# Reshaping a minibinder for a Phenylobacterium AMP-binding enzyme

An arginine on a surface loop stands out at this site on the target, an AMP-binding enzyme from Phenylobacterium sp. Small residues follow it along the loop, and several acidic side chains lie elsewhere on the same face. All structures here are computed, and every effect on binding is inferred by calculation rather than measured.

Target sequence: MVDDLVRNRTEDGAADILTVGGVRIDAGEIERVIEGHDSVAEAACVGAADGVHAYVVVASDARATDVLEADLKGLVRRDVGPAAAPVEVRFLSGLPRAKSGAVVRRILRKVAAGDLSNLGDPASLVEPAVLDELLKSPASA

Starting binder, 67 residues: SFEEELEKIFLRAAREIKAAKSREEKQEALRAFRREQKELRRKSDGGDGEEWLIRKRKLNILEKLVQ

Modelled complex:
């Protein structure tokens, strides 16, 4: 259960800071650790009431598998700390990025919170199909 | 600068892929490029926005060379 979630930037800005059982968790640190994995091409992490959600795009020569998900969670436990290990991992074909290339974290924060309303115009993204993908059930998580 | 460093590792990777004798060697050169550009990103501040667009374009080029 997340004690506190601080968003001290614009919705499209810096990573979220959470407190879980008195332990500070930086979603940006989790993001950097996950993105460092050879099988990960891109990653974006956001905080929600239930913890950190990681949205992961696999490298072209890798596959999005339960084994990889477990590897990523283990990497987070090892390199960030055991309080960060309950990160929720979801694989996507791409991240929702504005034409500038910046990740639209507002979209990911809404999706992580279970709010699929008002995600914006798909045409505003580099890859509009990502919105369709995000609207589907996250059952594979 | 980030762009100059990225161009150097991109050109090296492209030469290695073009010279490679097997698909596995091409793929290894692509993996090396991915690791090297990630190291450049750690030294730069962020990696979103315009830097991502440049990286993505170069990665797409290299992926085509591997195929």
């Amino acid at each position: 259960m997340v004690d506190d979630l601080v968003r001290n930037r614009t919705e499209d800005g810096a990573a979220d800071i959470l407190t879980v059982g008195g332990v500070r968790i930086d979603a940006g640190e989790i993001e950097r650790v996950i993105e460092g994995h050879d099988s990960v091409a891109e990653a974006a992490c956001v905080g929600a009431a239930d913890g950190v959600h990681a949205y992961v795009v696999v490298a072209s020569d890798a596959r999005a598998t339960d084994v990889l998900e477990a590897d990523l969670k283990g990497l987070v436990r090892r390199d960030v700390g055991p309080a960060a290990a309950p990160v929720e991992v979801r694989f996507l074909s791409g991240l929702p990025r504005a034409k500038s290339g910046a990740v639209v974290r507002r979209i990911l924060r809404k999706v992580a919170a279970g709010d699929l309303s008002n995600l914006g115009d798909p045409a505003s993204l580099v890859e509009p199909a990502v919105l369709d993908e995000l609207l589907k059930s996250p059952a594979s998580a | 600068s980030f762009e100059e460093e990225l161009e150097k590792i991109f050109l090296r990777a492209a030469r290695e892929i073009k010279a490679a004798k097997s698909r596995e060697e091409k793929q290894e050169a692509l993996r090396a490029f991915r690791r090297e550009q990630k190291e450049l990103r750690r030294k730069s501040d962020g990696g979103d926005g315009e830097e991502w667009l440049i990286r993505k374009r170069k990665l797409n080029i290299l992926e085509k060379l591997v195929q």

The binder's second helix presents basic side chains to target Glu35, Asp38 and Asp61, while its third helix meets the loop carrying target Arg97. Each mutant is made from the working design, meaning the best so far, and compared with it. Swaps always refer to the binder.

## 1. What does p.Gly49Pro do at the start of the third helix?

The mutant is predicted to bind far more weakly. Glycine only grazes target Ser100, Gly101 and Ala102, whereas proline rests against the latter two, and binder Asp48 loses its salt bridge to target Arg97. The rigid ring may shift how this turn sits.

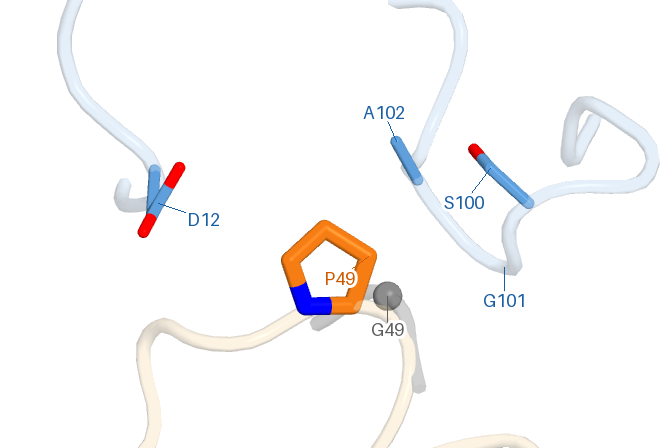
The p.Gly49Pro swap near target Ser100, Gly101 and Ala102, with the old residue gray, the new one orange and target residues blue. The close-ups each come from a single predicted structure, whose polar contacts are dashed; the description keeps to bonds found in a majority of the models.

## 2. How do p.Glu50Lys and p.Leu53Val fare together?

Predicted binding is about the same. Binder position 50 loses its backbone hydrogen bond to target Ser100, and the shorter valine hardly reaches target Ser100 and Gly101, where leucine nestles. The contacts do not explain why these losses are tolerated.

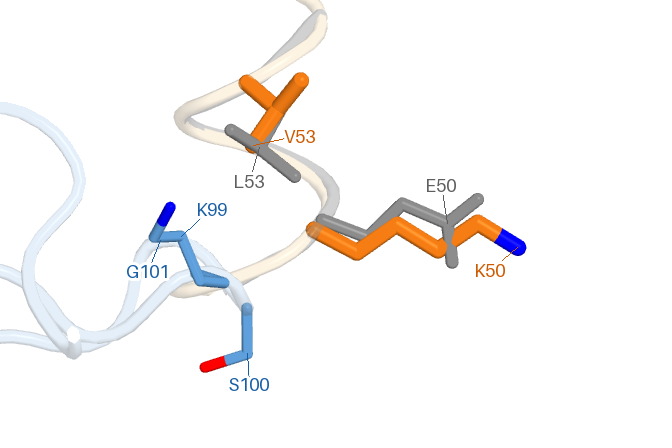
The p.Glu50Lys and p.Leu53Val swaps beside target Lys99, Ser100 and Gly101.

## 3. What follows from p.Arg31Lys with p.Arg35Tyr?

The predicted effect is negative. On the second helix, lysine fails to keep arginine's salt bridge to target Asp61, and tyrosine only brushes target Asp38, where arginine lies close. Arginine's reach and charge may suit these aspartates, but neither swap is isolated.

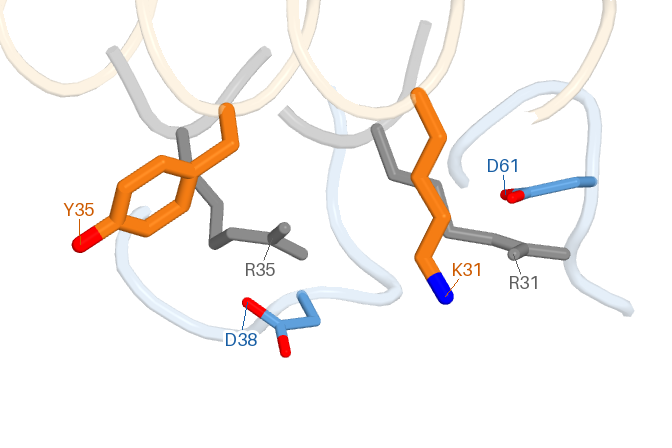
The p.Arg31Lys and p.Arg35Tyr swaps with target Asp38 and Asp61.

## 4. What happens with p.Lys38Tyr and p.Asp48Phe?

Much weaker binding is predicted, and the binder cannot be placed reliably. In the working design, Lys38 hydrogen-bonds to the backbone of target Glu35, His37 and Val40, while the binder's loop residue Asp48 pairs with target Arg97. Uncharged aromatic rings probably substitute poorly, though either swap could be responsible.

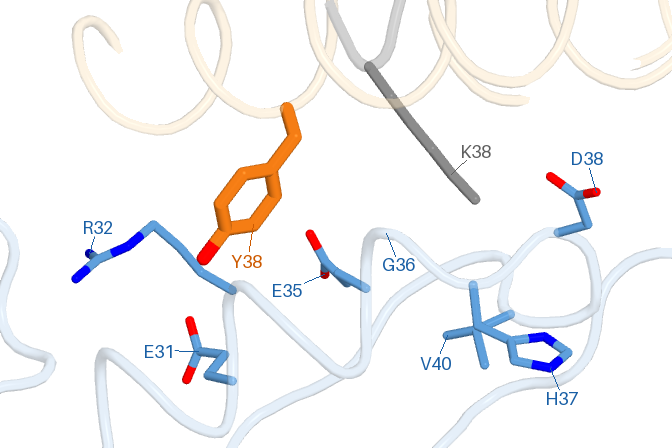
The p.Lys38Tyr swap near target Glu35, His37 and Val40.

## 5. How does the third helix respond to p.Trp52Glu?

The predicted effect is strongly negative. Tryptophan lies against target Glu42, Arg97, Gly101 and Val126. Glutamate instead forms a salt bridge with that arginine, which loses binder Asp48 and ends up near the like charges of binder Arg55 and Lys56. Even with binder Lys56 newly paired to target Glu42, charge attraction apparently cannot replace the broad ring.

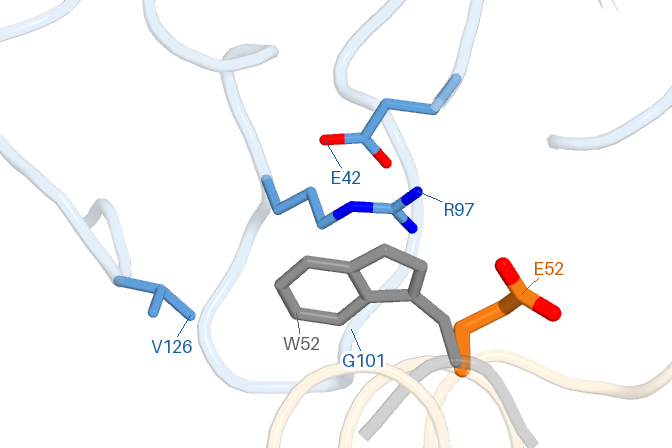
The p.Trp52Glu swap among target Glu42, Arg97, Gly101 and Val126.

## 6. What comes of pairing p.Arg35Tyr with p.Arg41Pro?

This pair is expected to bind far more weakly. Tyrosine again scarcely meets target Asp38, and proline gives up the salt bridge to target Glu35, which binder Arg42 takes over. Lacking a backbone amide hydrogen, proline may also distort the second helix, though its share of the loss is unknown.

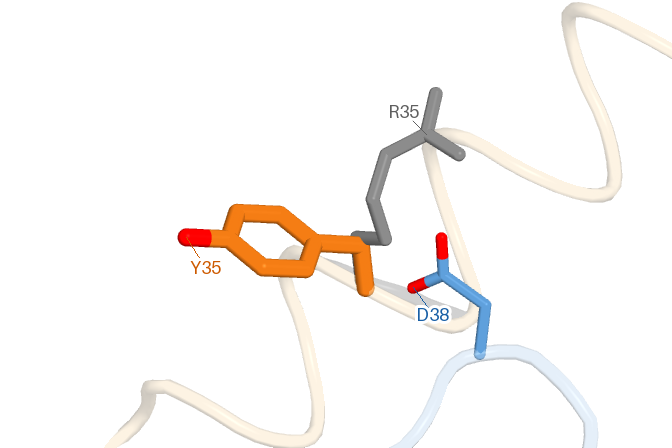
The p.Arg35Tyr swap beside target Asp38.

## 7. What is the effect of p.Trp52Ser?

Predicted binding falls sharply, and no dependable arrangement of the complex emerges. Serine is probably too small to cover the surface that tryptophan spans between target Glu42, Arg97 and Val126.

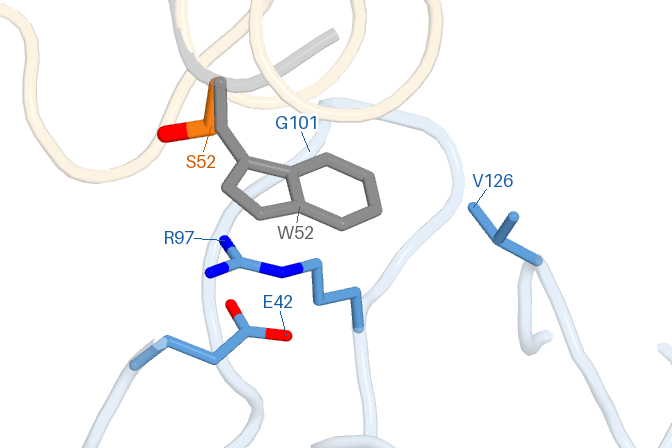
The p.Trp52Ser swap with target Glu42, Arg97, Gly101 and Val126.

## 8. How does p.Gly49Ile fare?

It is predicted to bind much more weakly. Glycine sits lightly against target Ser100, Gly101 and Ala102, so a bulky, branched side chain may crowd that loop. The mutant's placement is too uncertain to confirm this.

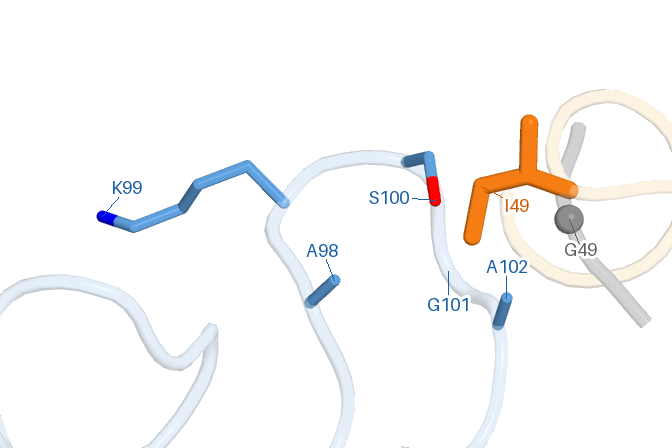
The p.Gly49Ile mutant laid onto the working design's pose, beside target residues Ala98 to Ala102.

## 9. Does p.Arg34Asn change anything?

Binding is predicted to stay roughly level. Arginine on the second helix leans on target Ala59 and pairs with target Asp61, whereas asparagine holds no lasting contact. Binder Arg31 also engages that aspartate and may cushion the loss.

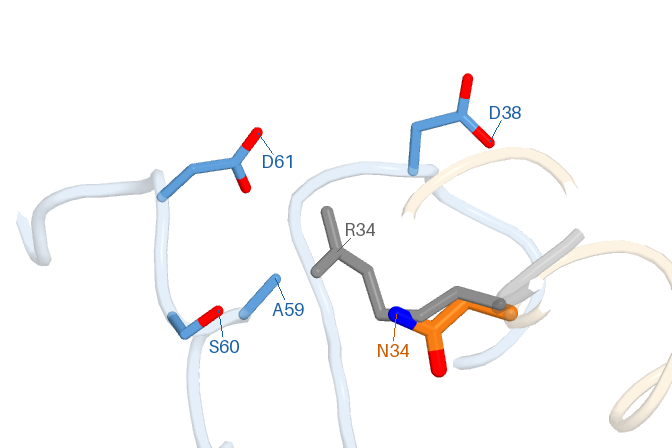
The p.Arg34Asn swap near target Ala59, Ser60 and Asp61.

## 10. What does p.Arg41Lys do on the second helix?

The mutant is predicted to bind more tightly and becomes the working design. Both side chains form a salt bridge with target Glu35, and binder Gln27 stops resting against target Asp61, so the contacts offer no clear reason. Lysine's compact charged tip may simply fit better.

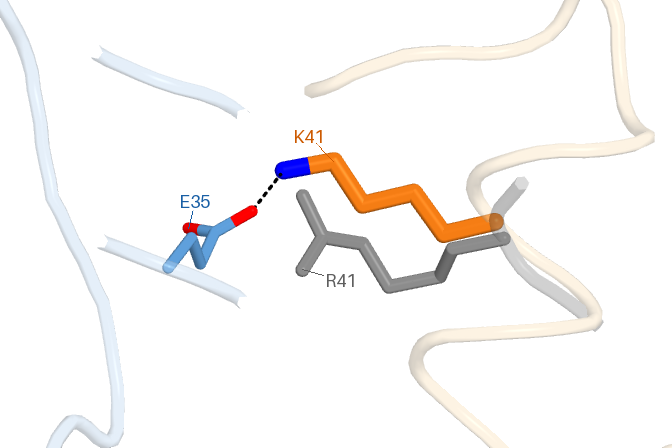
The p.Arg41Lys swap beside target Glu35.

## 11. What follows from p.Glu50Gln?

The predicted effect is about neutral. Glutamine keeps the hydrogen bond to target Ser100, which joins backbone to backbone and needs no side-chain charge. Binder Asp48 loses its links to target Arg97 and the backbone of target Val103, suggesting that they are dispensable here.

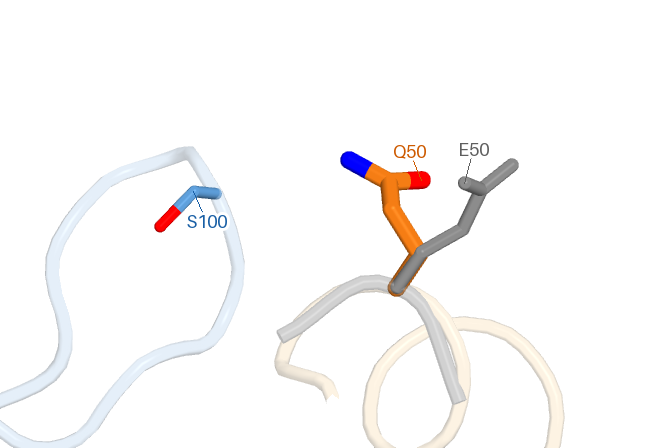
The p.Glu50Gln swap next to target Ser100.

## 12. How do p.Trp52Glu and p.Leu53Ala work together?

They have a large negative predicted effect, leaving no trustworthy placement for the binder. The original side chains together cover target Glu42, Arg97, Ser100 and Gly101. Given mutant 5, losing tryptophan could be enough to account for the drop.

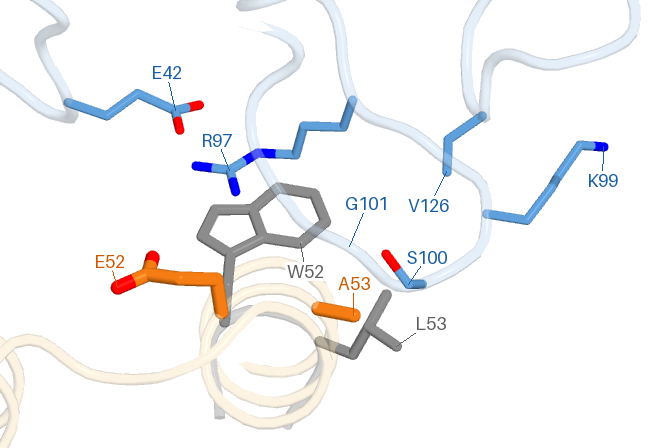
The p.Trp52Glu and p.Leu53Ala swaps with target Glu42, Arg97, Ser100 and Gly101.

## 13. What happens with p.Arg35Ile?

This mutant is predicted to bind more weakly. In the working design, Arg35 both lies against target Asp38 and forms a salt bridge with it, while isoleucine makes only glancing contact. The aspartate seems to favor a long, positive partner.

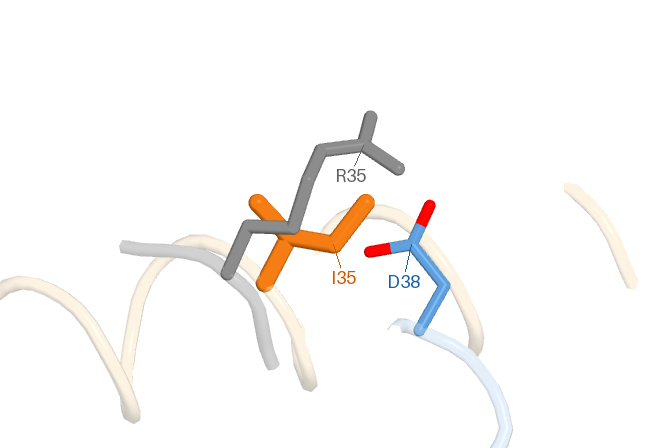
The p.Arg35Ile swap beside target Asp38.

## 14. What is the result of p.Lys38Ile?

Modelled binding is far weaker. Lysine donates hydrogen bonds to the backbone of target Glu35, His37 and Val40, but isoleucine merely skims Glu35. Carbonyl oxygens exposed at the end of a target helix probably welcome an ammonium group. A new hydrogen bond from binder Arg42 to the backbone of target Arg32 does not compensate.

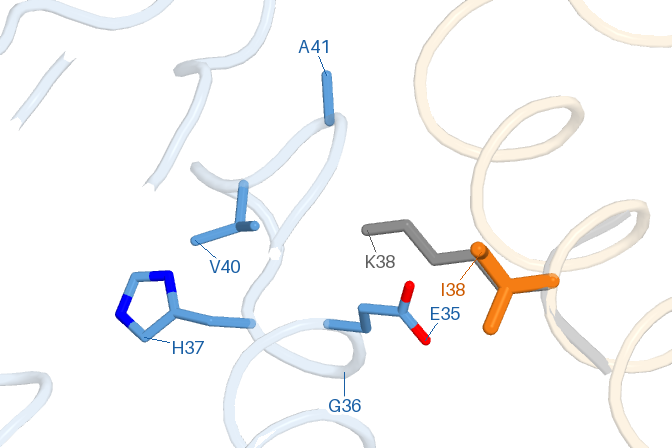
The p.Lys38Ile swap near target Glu35, His37 and Val40.

## 15. Does p.Asp45Gln matter in the binder's loop?

Predicted binding is essentially unchanged. Aspartate only just reaches target Asp12, and glutamine finds no stable partner, so this position appears peripheral.

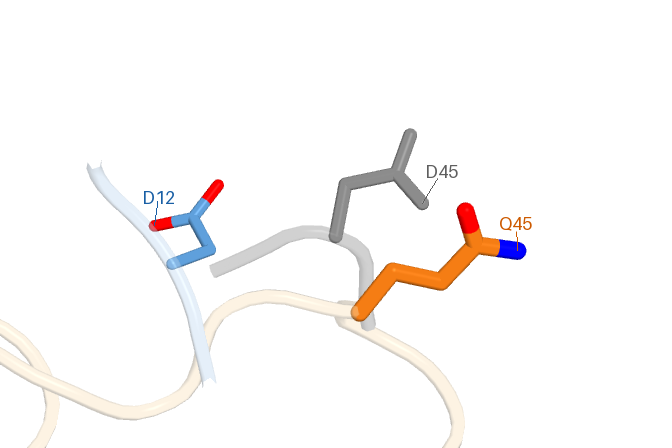
The p.Asp45Gln swap with target Asp12.

## 16. How does p.Arg34Thr fare?

Its predicted effect is negative. Threonine loses arginine's contacts with target Ala59 and Asp61. Binder Glu63 also loses its hydrogen bond to target Ser60, although binder Trp52 gains one to target Glu42. Since asparagine is tolerated here in the starting design, the cost may come from threonine itself, whose branching near the backbone suits helices poorly.

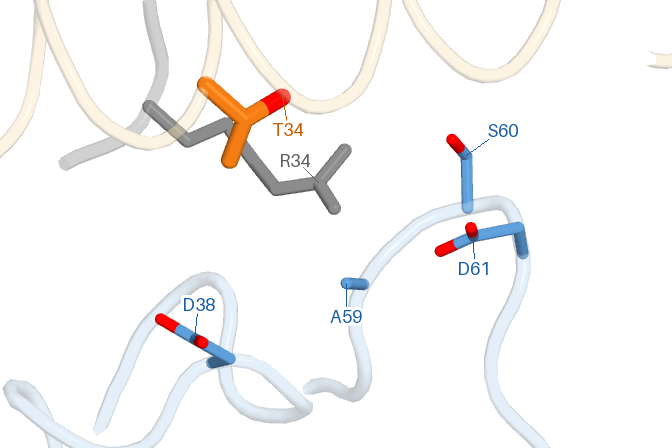
The p.Arg34Thr swap near target Ala59, Ser60 and Asp61.

## 17. What comes of p.Gly49Pro with p.Leu53Phe?

The mutant is predicted to bind more tightly, and both swaps are kept. Proline settles against target Gly101 and Ala102, which glycine only grazes. Phenylalanine retains leucine's contacts with target Ser100 and Gly101 and extends to Lys99 and Val126. Binder Trp52 gains a hydrogen bond to target Glu42, while binder Asp48 lets go of target Arg97 and Ala102.

Proline alone has a strongly negative predicted effect in mutant 1, so the aromatic ring may offset or accommodate it. However, phenylalanine is never tried alone, and this binder also carries Lys41, so the credit belongs to the combination.

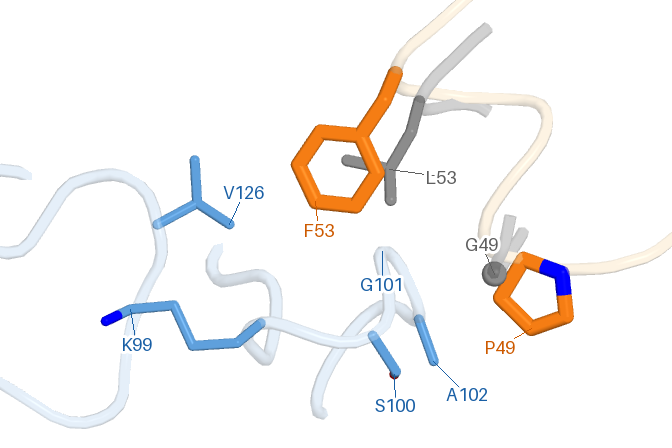
The p.Gly49Pro and p.Leu53Phe swaps with target Lys99, Ser100, Gly101, Ala102 and Val126.

## Which design comes out ahead?

The best is mutant 17, carrying p.Arg41Lys, p.Gly49Pro and p.Leu53Phe. It is predicted to bind far more tightly than the starting design, and its interface is modelled with confidence.

Final sequence: SFEEELEKIFLRAAREIKAAKSREEKQEALRAFRREQKELKRKSDGGDPEEWFIRKRKLNILEKLVQ

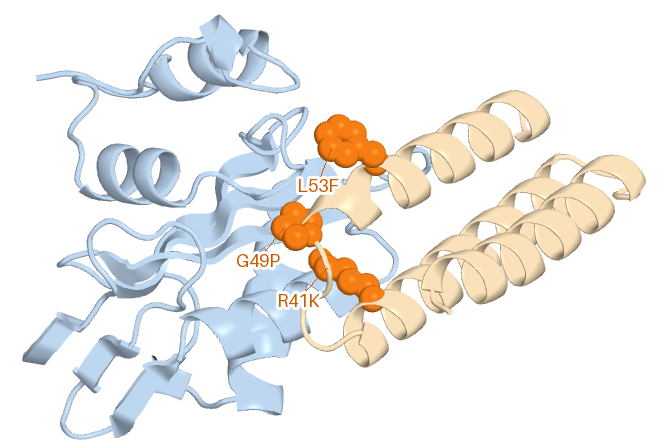
The whole final complex, with the target pale blue, the binder pale orange and side chains that differ from the start as orange spheres.

## What does this target want from a binder?

The predictions favor long, positive side chains along the binder's second helix: Lys38 for the target's backbone carbonyls, Lys41 for target Glu35 and Arg35 for target Asp38. Binder Arg31 and Arg34 share target Asp61, though asparagine is tolerated at 34.

On the third helix, they favor aromatic coverage. Binder Trp52 spans target Glu42, Arg97 and Val126, while binder Phe53 and Pro49 together fit the target loop from Lys99 to Ala102. Binder positions 45 and 50 appear more forgiving, and the salt bridge from binder Asp48 seems optional.

The predictions argue against small or acidic residues at binder position 52, uncharged replacements at 35 or 38, threonine at 34, and isoleucine or an unaccompanied proline at 49. Proline within the second helix is probably also best avoided.